Side-chain preferences of a nanobody against a phage tail assembly chaperone protein

The nanobody covers a helical face of its target, a phage tail assembly chaperone protein, together with part of the target's N-terminal segment. The face mixes aliphatic and aromatic side chains with charged ones. All structures and effects on binding described here come from computation, and none has been measured.

Target sequence: MTKFESGLGNDNEVSDELYLVRMRYWRDTELARTDWTQVADAPVDQVAWATYRQALRDLPASNSDPRKIELPIAP

Starting nanobody sequence: QVQLQESGGGLVQAGGSLRLSCAASGSTDSISETGWYRQAPGKQRELVAAIFKNGVIVYANSVKGRFTISRDNAANTVYLQMNSLKPEDTAVYYCNVRIFLSPTSNDEYWGQGTQVTVSS

A model of the two together, with the target as the first chain:
């Protein structure tokens, strides 16, 4: 369900390099968006959010084929 | 909405240089990635270079060392400096911007293209 490819389809040669740069860009914005969950007294399940955020940090290494990387689901 | 205006294409002899410009207007603060693509007759459109809001740059292997992408944030303009041009670089060059909304969704905008013709 990952859409870091070009909208031009498989034949349009989105390199692994570009795919990974796009994934890391999104991952970093998602980490920034969820930083508030780790502030003391945040009114959320902080362990669940920390688990999600660790899964985000691990994304580039989670599969040798970048296009088969599965995205974690936020709490 | 983002509107794009490309310029700088033309006819040049092999070994020459051109600089393409892509001026963006509208909701430009949201742009995640600006890229240059090219399409030669009978070929698929291919990435030439991209620059991300965080400054990361990607080049196609065929242009590394010859082309340089850069950005002027005050002018909302991305440039492609093309040096040591070859006839194989002949194509229509398109500016593209992407706004990443989610892993499954993004907004994408294209310019109308500018022709680059490299004569031998």
């Amino acid at each position: 369900m990952t859409k870091f490819e070009s909208g031009l389809g498989n034949d349009n040669e989105v390199s692994d390099e570009l795919y990974l740069v796009r994934m890391r860009y999104w991952r970093d914005t998602e980490l920034a968006r969820t930083d508030w969950t780790q502030v003391a007294d945040a009114p959320v399940d902080q362990v669940a959010w920390a688990t999600y955020r660790q899964a985000l940090r691990d994304l580039p290494a989670s599969n040798s084929d970048p296009r088969k990387i599965e995205l974690p689901i936020a709490p | 909405q983002v509107q794009l205006q490309e310029s700088g294409g033309g006819l040049v002899q092999a070994g020459g240089s051109l600089r393409l410009s892509c001026a963006a207007s509208g909701s430009t603060d949201s742009i995640s990635e600006t890229g240059w693509y090219r399409q030669a007759p009978g070929k698929q459109r291919e990435l030439v270079a991209a620059i991300f809001k965080n400054g990361v740059i990607v080049y196609a292997n065929s242009v590394k060392g010859r082309f340089t992408i850069s950005r002027d944030n005050a002018a909302n303009t991305v440039y492609l400096q093309m040096n040591s041009l070859k006839p194989e670089d002949t194509a229509v060059y398109y500016c593209n911007v992407r706004i990443f909304l989610s892993p499954t969704s993004n907004d994408e905008y294209w310019g109308q293209g500018t022709q680059v013709t490299v004569s031998s």

Residues are numbered sequentially along each chain, without an antibody numbering scheme. In the starting model, CDR2 lies across target residues E17, L18, V21, R22 and Y25, while CDR3 touches R22, Y25, W26 and the N-terminus. Binder E33, in CDR1, forms a salt bridge with target R22. Every mutation is in the binder, and each mutant is built on and compared with the baseline, the best design up to that point.

N54V/V58T/P103K alters CDR2, where N54 rests on target Y25 and V58 on E17, L18 and V21, and CDR3, where P103 lies against target W26 and shares a backbone hydrogen bond with K3. Predicted affinity falls sharply. The mutant has no reliable pose, so the damage cannot be traced to any one mutation.

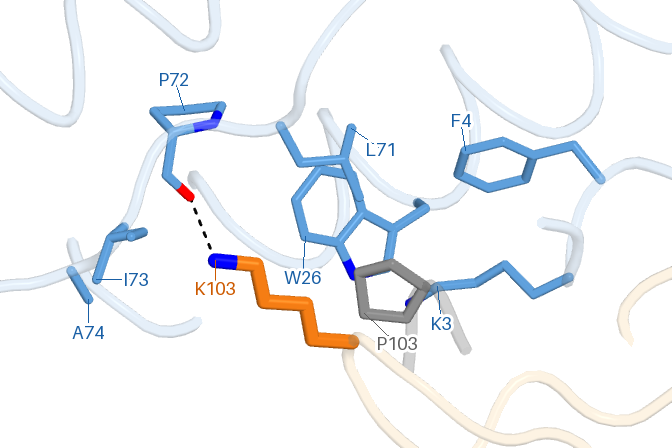
P103K near target K3, F4, W26 and L71, with the old side chain in gray, the new one in orange and target residues in blue. Throughout, dashed lines are the polar contacts of just the one model drawn; the discussion ignores those that don't recur across predictions.

In F52Y/P103G, the same proline is replaced along with F52, a CDR2 residue that spans target L18, V21, R22 and Y25. Predicted binding is essentially unchanged, and the baseline stands. Y52 gives up L18, G103 keeps a backbone bond to K3, and binder F100 reaches target F4 and W26. Neighbouring CDR2 contacts thin out, so gains and losses may cancel.

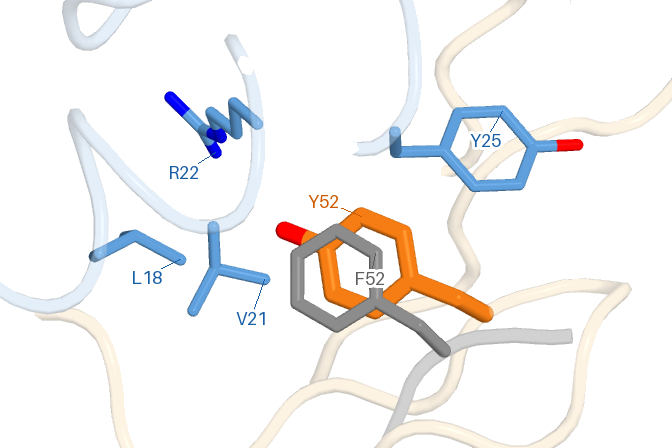
F52Y beside target L18, V21, R22 and Y25.

E33R/V58A changes the salt-bridge partner of target R22 and the valine lying on E17, L18 and V21. The pair is predicted to impair binding severely, and no dependable pose emerges. Placing a positive charge near R22 and shrinking a hydrophobic contact are both plausible causes.

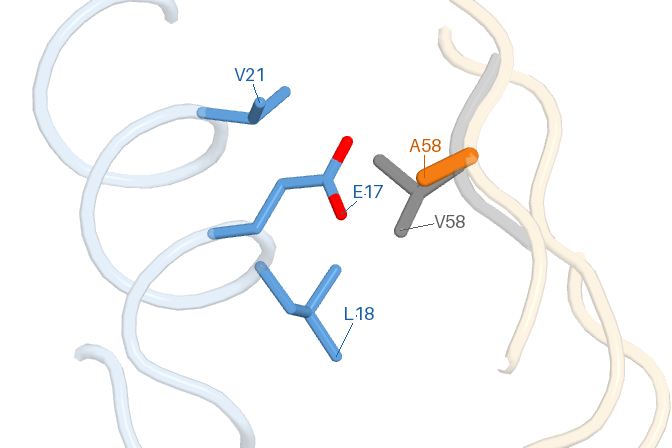
V58A near target E17, L18 and V21, with the mutant laid onto the earlier design's pose.

F52L/T104V/S105K combines a change to F52, on the target helix, with changes to CDR3 residues T104, which touches target M1, and S105, which has no stable partner. Predicted affinity rises, and all three mutations enter the baseline. The pose shifts, leaving L52 on V21 and Y25 and V104 against E5. Binder residues 102 to 105 now make backbone-mediated hydrogen bonds with target E5 and S6. This closer pairing probably explains the gain, although no single mutation can be credited.

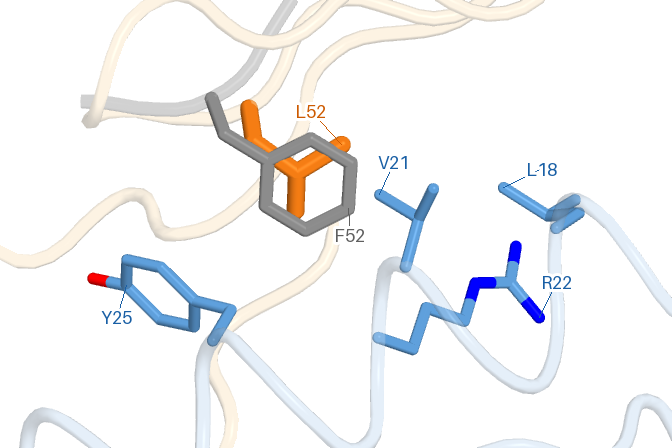
F52L with target L18, V21, R22 and Y25.

V56L/V104R enlarges two valines, V56 on target V21 and V104 on target E5. Predicted binding is reduced. L56 finds no additional partner, while R104 stays on E5 and hydrogen-bonds to T2 but loses the backbone bond to S6. The longer side chain may disturb the pairing of CDR3 with this segment.

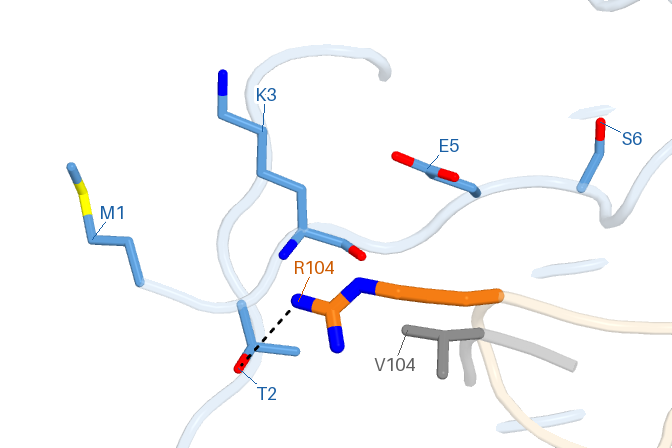
V104R among target M1, T2, K3, E5 and S6.

S32D/P103A replaces a CDR1 serine resting on target Y25 and the proline, which now touches W26 and L71 and bonds through its backbone to E5 and S6. Predicted affinity is higher, and both mutations are carried forward. D32 adds a hydrogen bond to Y25, as expected of a carboxylate near a phenolic hydroxyl. A103 loses L71 but retains W26 and the backbone bonds. Either the new bond or a less constrained loop could be responsible.

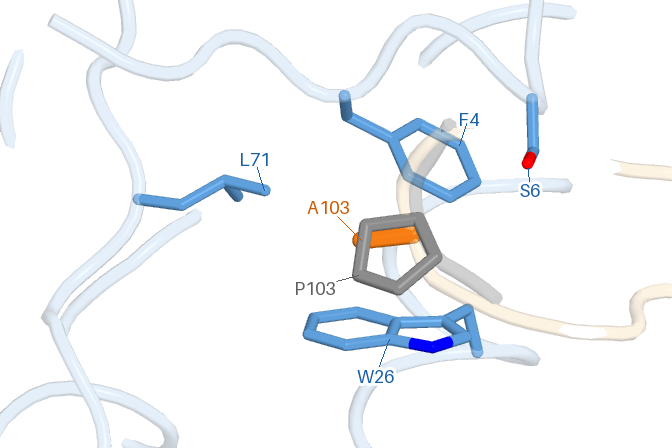
P103A near target F4, S6, W26 and L71.

V58A/A103P trims the valine on target E17, L18 and V21 and returns proline to the position beside W26. A large drop in predicted affinity follows. A58 no longer reaches V21, and binder F100 loses target S6, although P103 touches F4, W26 and L71. Since proline was tolerated in earlier baselines, the lost packing at position 58 is the stronger suspect.

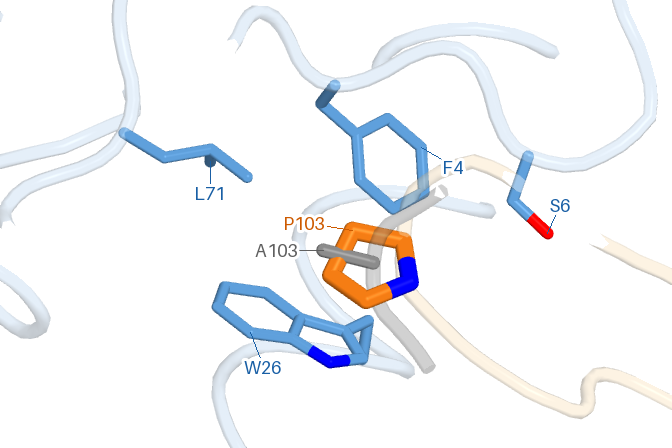
A103P with target F4, S6, W26 and L71.

In K53L/E108Q, the original CDR2 lysine lies against target Y25 and the CDR3 glutamate only grazes N10. The mutant has lower predicted affinity. L53 remains on Y25, and Q108 brushes G7 and L8. These small differences offer no clear explanation.

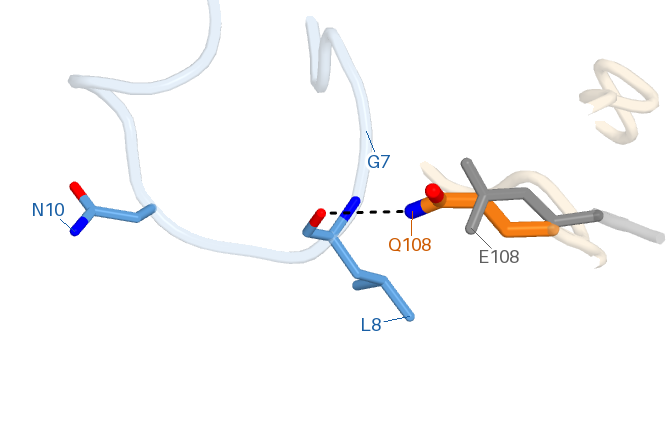
E108Q near target G7, L8 and N10.

D32E/R98S/A103M changes the aspartate bonded to target Y25, a CDR3 arginine pressed against the like-charged target R22, and the alanine paired with E5 and S6. Predicted binding is greatly reduced. In a shifted pose, E32 scarcely reaches Y25, S98 meets L8, and M103 keeps W26 but loses its backbone bonds. The longer side chains at 32 and 103 may be too large for the earlier arrangement, masking any benefit of removing the arginine.

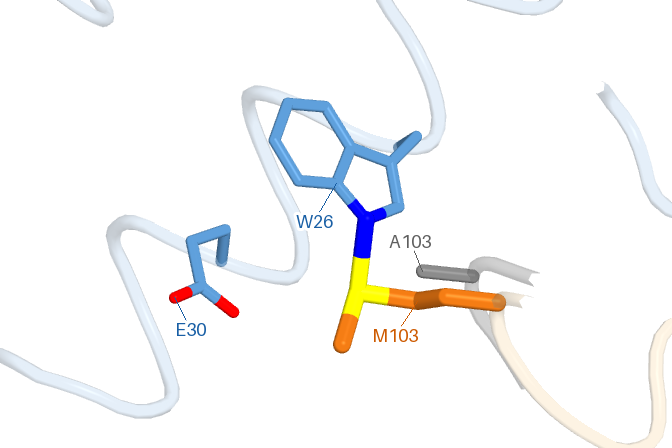
A103M near target W26 and E30, with the old binder laid onto the new pose.

D32M/A103N/V104L again removes the aspartate at target Y25, this time with both CDR3 residues that lie along E5 and S6. Predicted affinity falls steeply. The binder moves: M32 touches Y25 without a hydrogen bond, N103 has no lasting contact, and L104 turns to K3, W26 and L71. Binder F100 also leaves S6, R22 and Y25, which suggests that bulkier residues displace the whole loop.

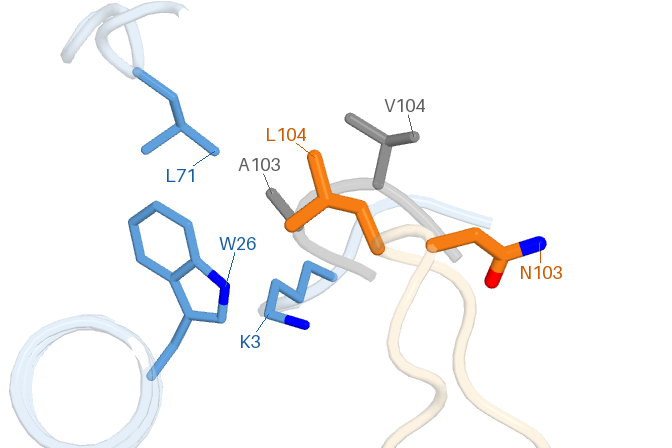
A103N and V104L near target K3, W26 and L71, with the old binder laid onto the new pose.

T34R/R98I pairs a CDR1 position lacking any stable target contact with the arginine beside target R22. This combination is predicted to improve binding and becomes the baseline. R34 makes no lasting contact either, and I98 only skims R22. In the framework, binder Y37 trades its hydrogen bond to R22 for packing on target E13, and Q44 bonds to target N12. Relief of repulsion between the two arginines is a likely reason, though a contribution from R34 cannot be excluded.

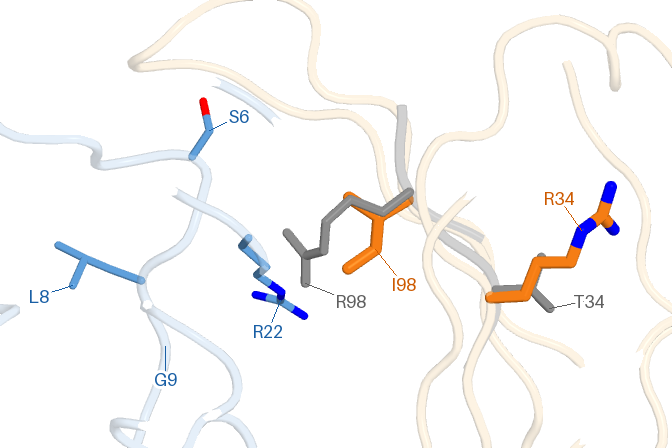
R98I and T34R with target S6, L8, G9 and R22.

K53R/I99Y/V104T involves K53 on target Y25, I99, which has no regular partner, and V104 on target E5. Predicted affinity is much lower. R53 gains a hydrogen bond to Y25 and Y99 remains unengaged, but T104 leaves E5 and barely meets K3. The pose shifts and framework contacts with target N12 and E13 are lost, apparently outweighing the new bond.

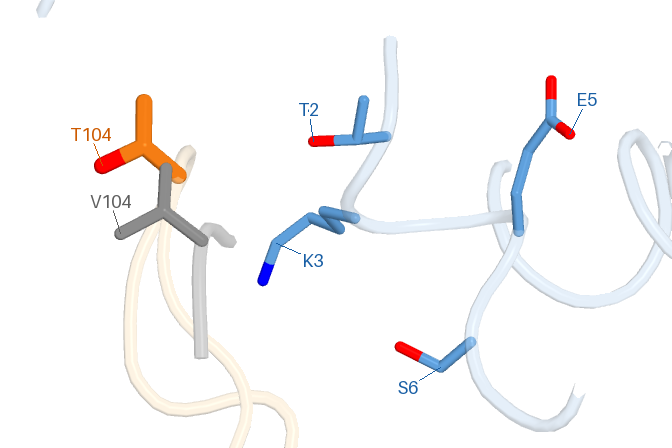
V104T near target T2, K3, E5 and S6.

V104T/N106S changes the valine on target E5 and an asparagine that hydrogen-bonds to the backbone of target S6. The mutations are predicted to impair binding substantially. S106 still bonds to S6, whereas T104 again loses E5, only grazing M1 and K3. Threonine is close to valine in size, so the repeated result suggests that this position needs a nonpolar side chain.

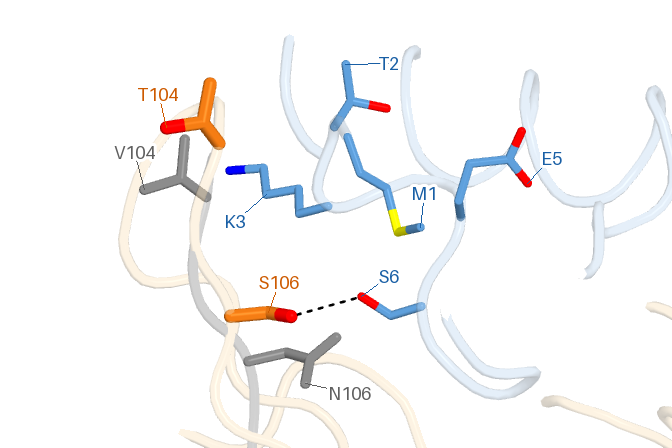
V104T and N106S beside target M1, T2, K3, E5 and S6.

D32L/E33L/K105T replaces the CDR1 acids that engage target Y25 and R22, plus a lysine that now barely touches target S6. Predicted binding is drastically reduced, and no trustworthy pose is found. Leucine can supply neither the hydrogen bond nor the salt bridge, which makes CDR1 the probable source of the loss.

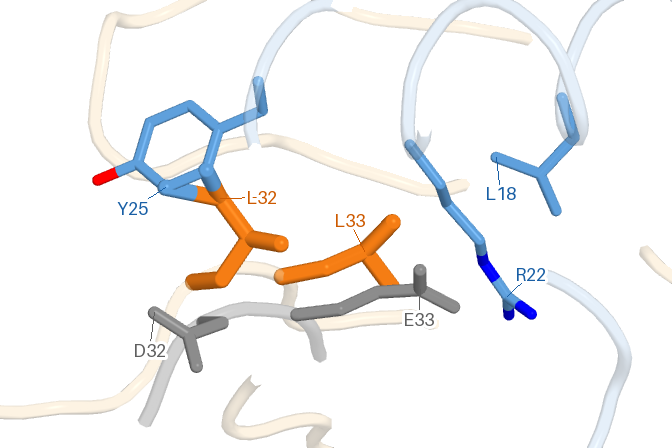
E33L and D32L near target L18, R22 and Y25.

In Y59F/F100Y/K105S, binder Y59 and K105 make only glancing contact with target E17 and S6, respectively, while F100 packs against S6, R22 and Y25. Predicted affinity falls. F59 still skims E17 and S105 brushes K3, but Y100 now lies against K3, Y25 and W26 in a shifted pose that sacrifices framework contacts with N12 and E13. The added hydroxyl may fit poorly at the original site, although its effect is not isolated.

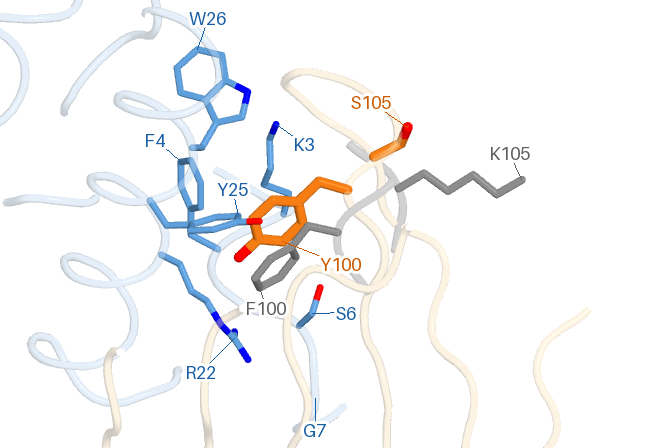
F100Y and K105S with target K3, F4, S6, G7, R22, Y25 and W26.

K53L/Y59I puts aliphatic residues in place of the lysine on target Y25 and the tyrosine at the edge of E17. Predicted binding is about the same, so neither is retained. L53 preserves the Y25 contact and I59 has no stable partner, implying that the light touch on E17 matters little.

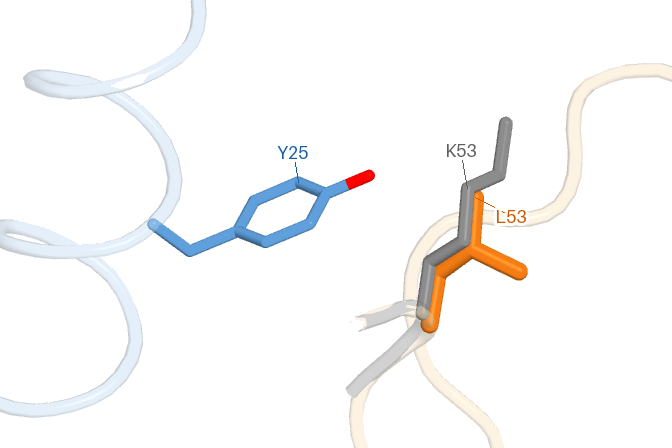
K53L against target Y25.

T28I/K53L joins the same substitution beside target Y25 to one at a CDR1 threonine with no consistent target contact. Predicted affinity is lower. L53 again rests on Y25 and I28 remains unengaged, so the contacts do not account for the decline.

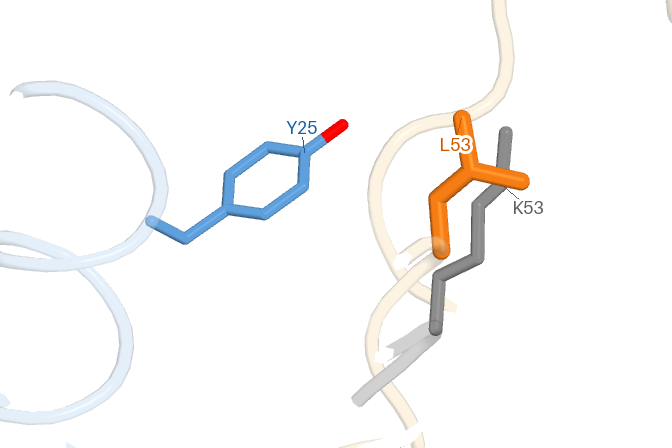
K53L next to target Y25.

The best design overall carries S32D/T34R/F52L/R98I/P103A/T104V/S105K. Its interface is modelled with confidence, and its predicted affinity is far higher than that of the starting nanobody.

Final nanobody sequence: QVQLQESGGGLVQAGGSLRLSCAASGSTDSIDERGWYRQAPGKQRELVAAILKNGVIVYANSVKGRFTISRDNAANTVYLQMNSLKPEDTAVYYCNVIIFLSAVKNDEYWGQGTQVTVSS

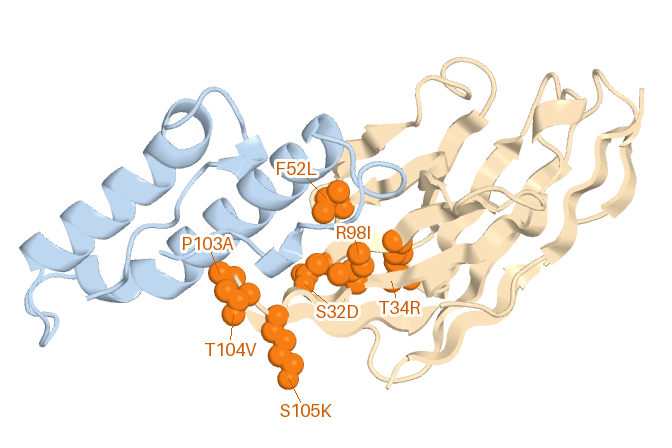
The final complex, with the target in pale blue, the binder in pale orange and side chains that differ from the start as orange spheres.

On the target helix, the predictions favor acidic residues beside a hydrophobic patch. Binder D32 hydrogen-bonds to target Y25 and E33 pairs with R22, while L52, V56 and V58 cover V21 and its neighbours and F100 spans S6, R22 and Y25. An uncharged residue is preferred at position 98, near R22. Along target E5 and S6, the predictions favor a CDR3 that can pair through its backbone, with a small alanine at 103 against W26, a nonpolar valine at 104, and hydrogen bonds from S102 and N106. Framework residues Y37 and Q44 to L47 extend the interface over target N12 and E13, including a salt bridge from R45 to E13.

The changes to avoid are loss of the CDR1 acids, a smaller or more polar residue at 58, bulk at 103, and larger or polar residues at 104. Leucine at 53 offers no predicted advantage. Because the mutations were made in combination, these preferences are inferences, best supported where different mutants at the same position agree.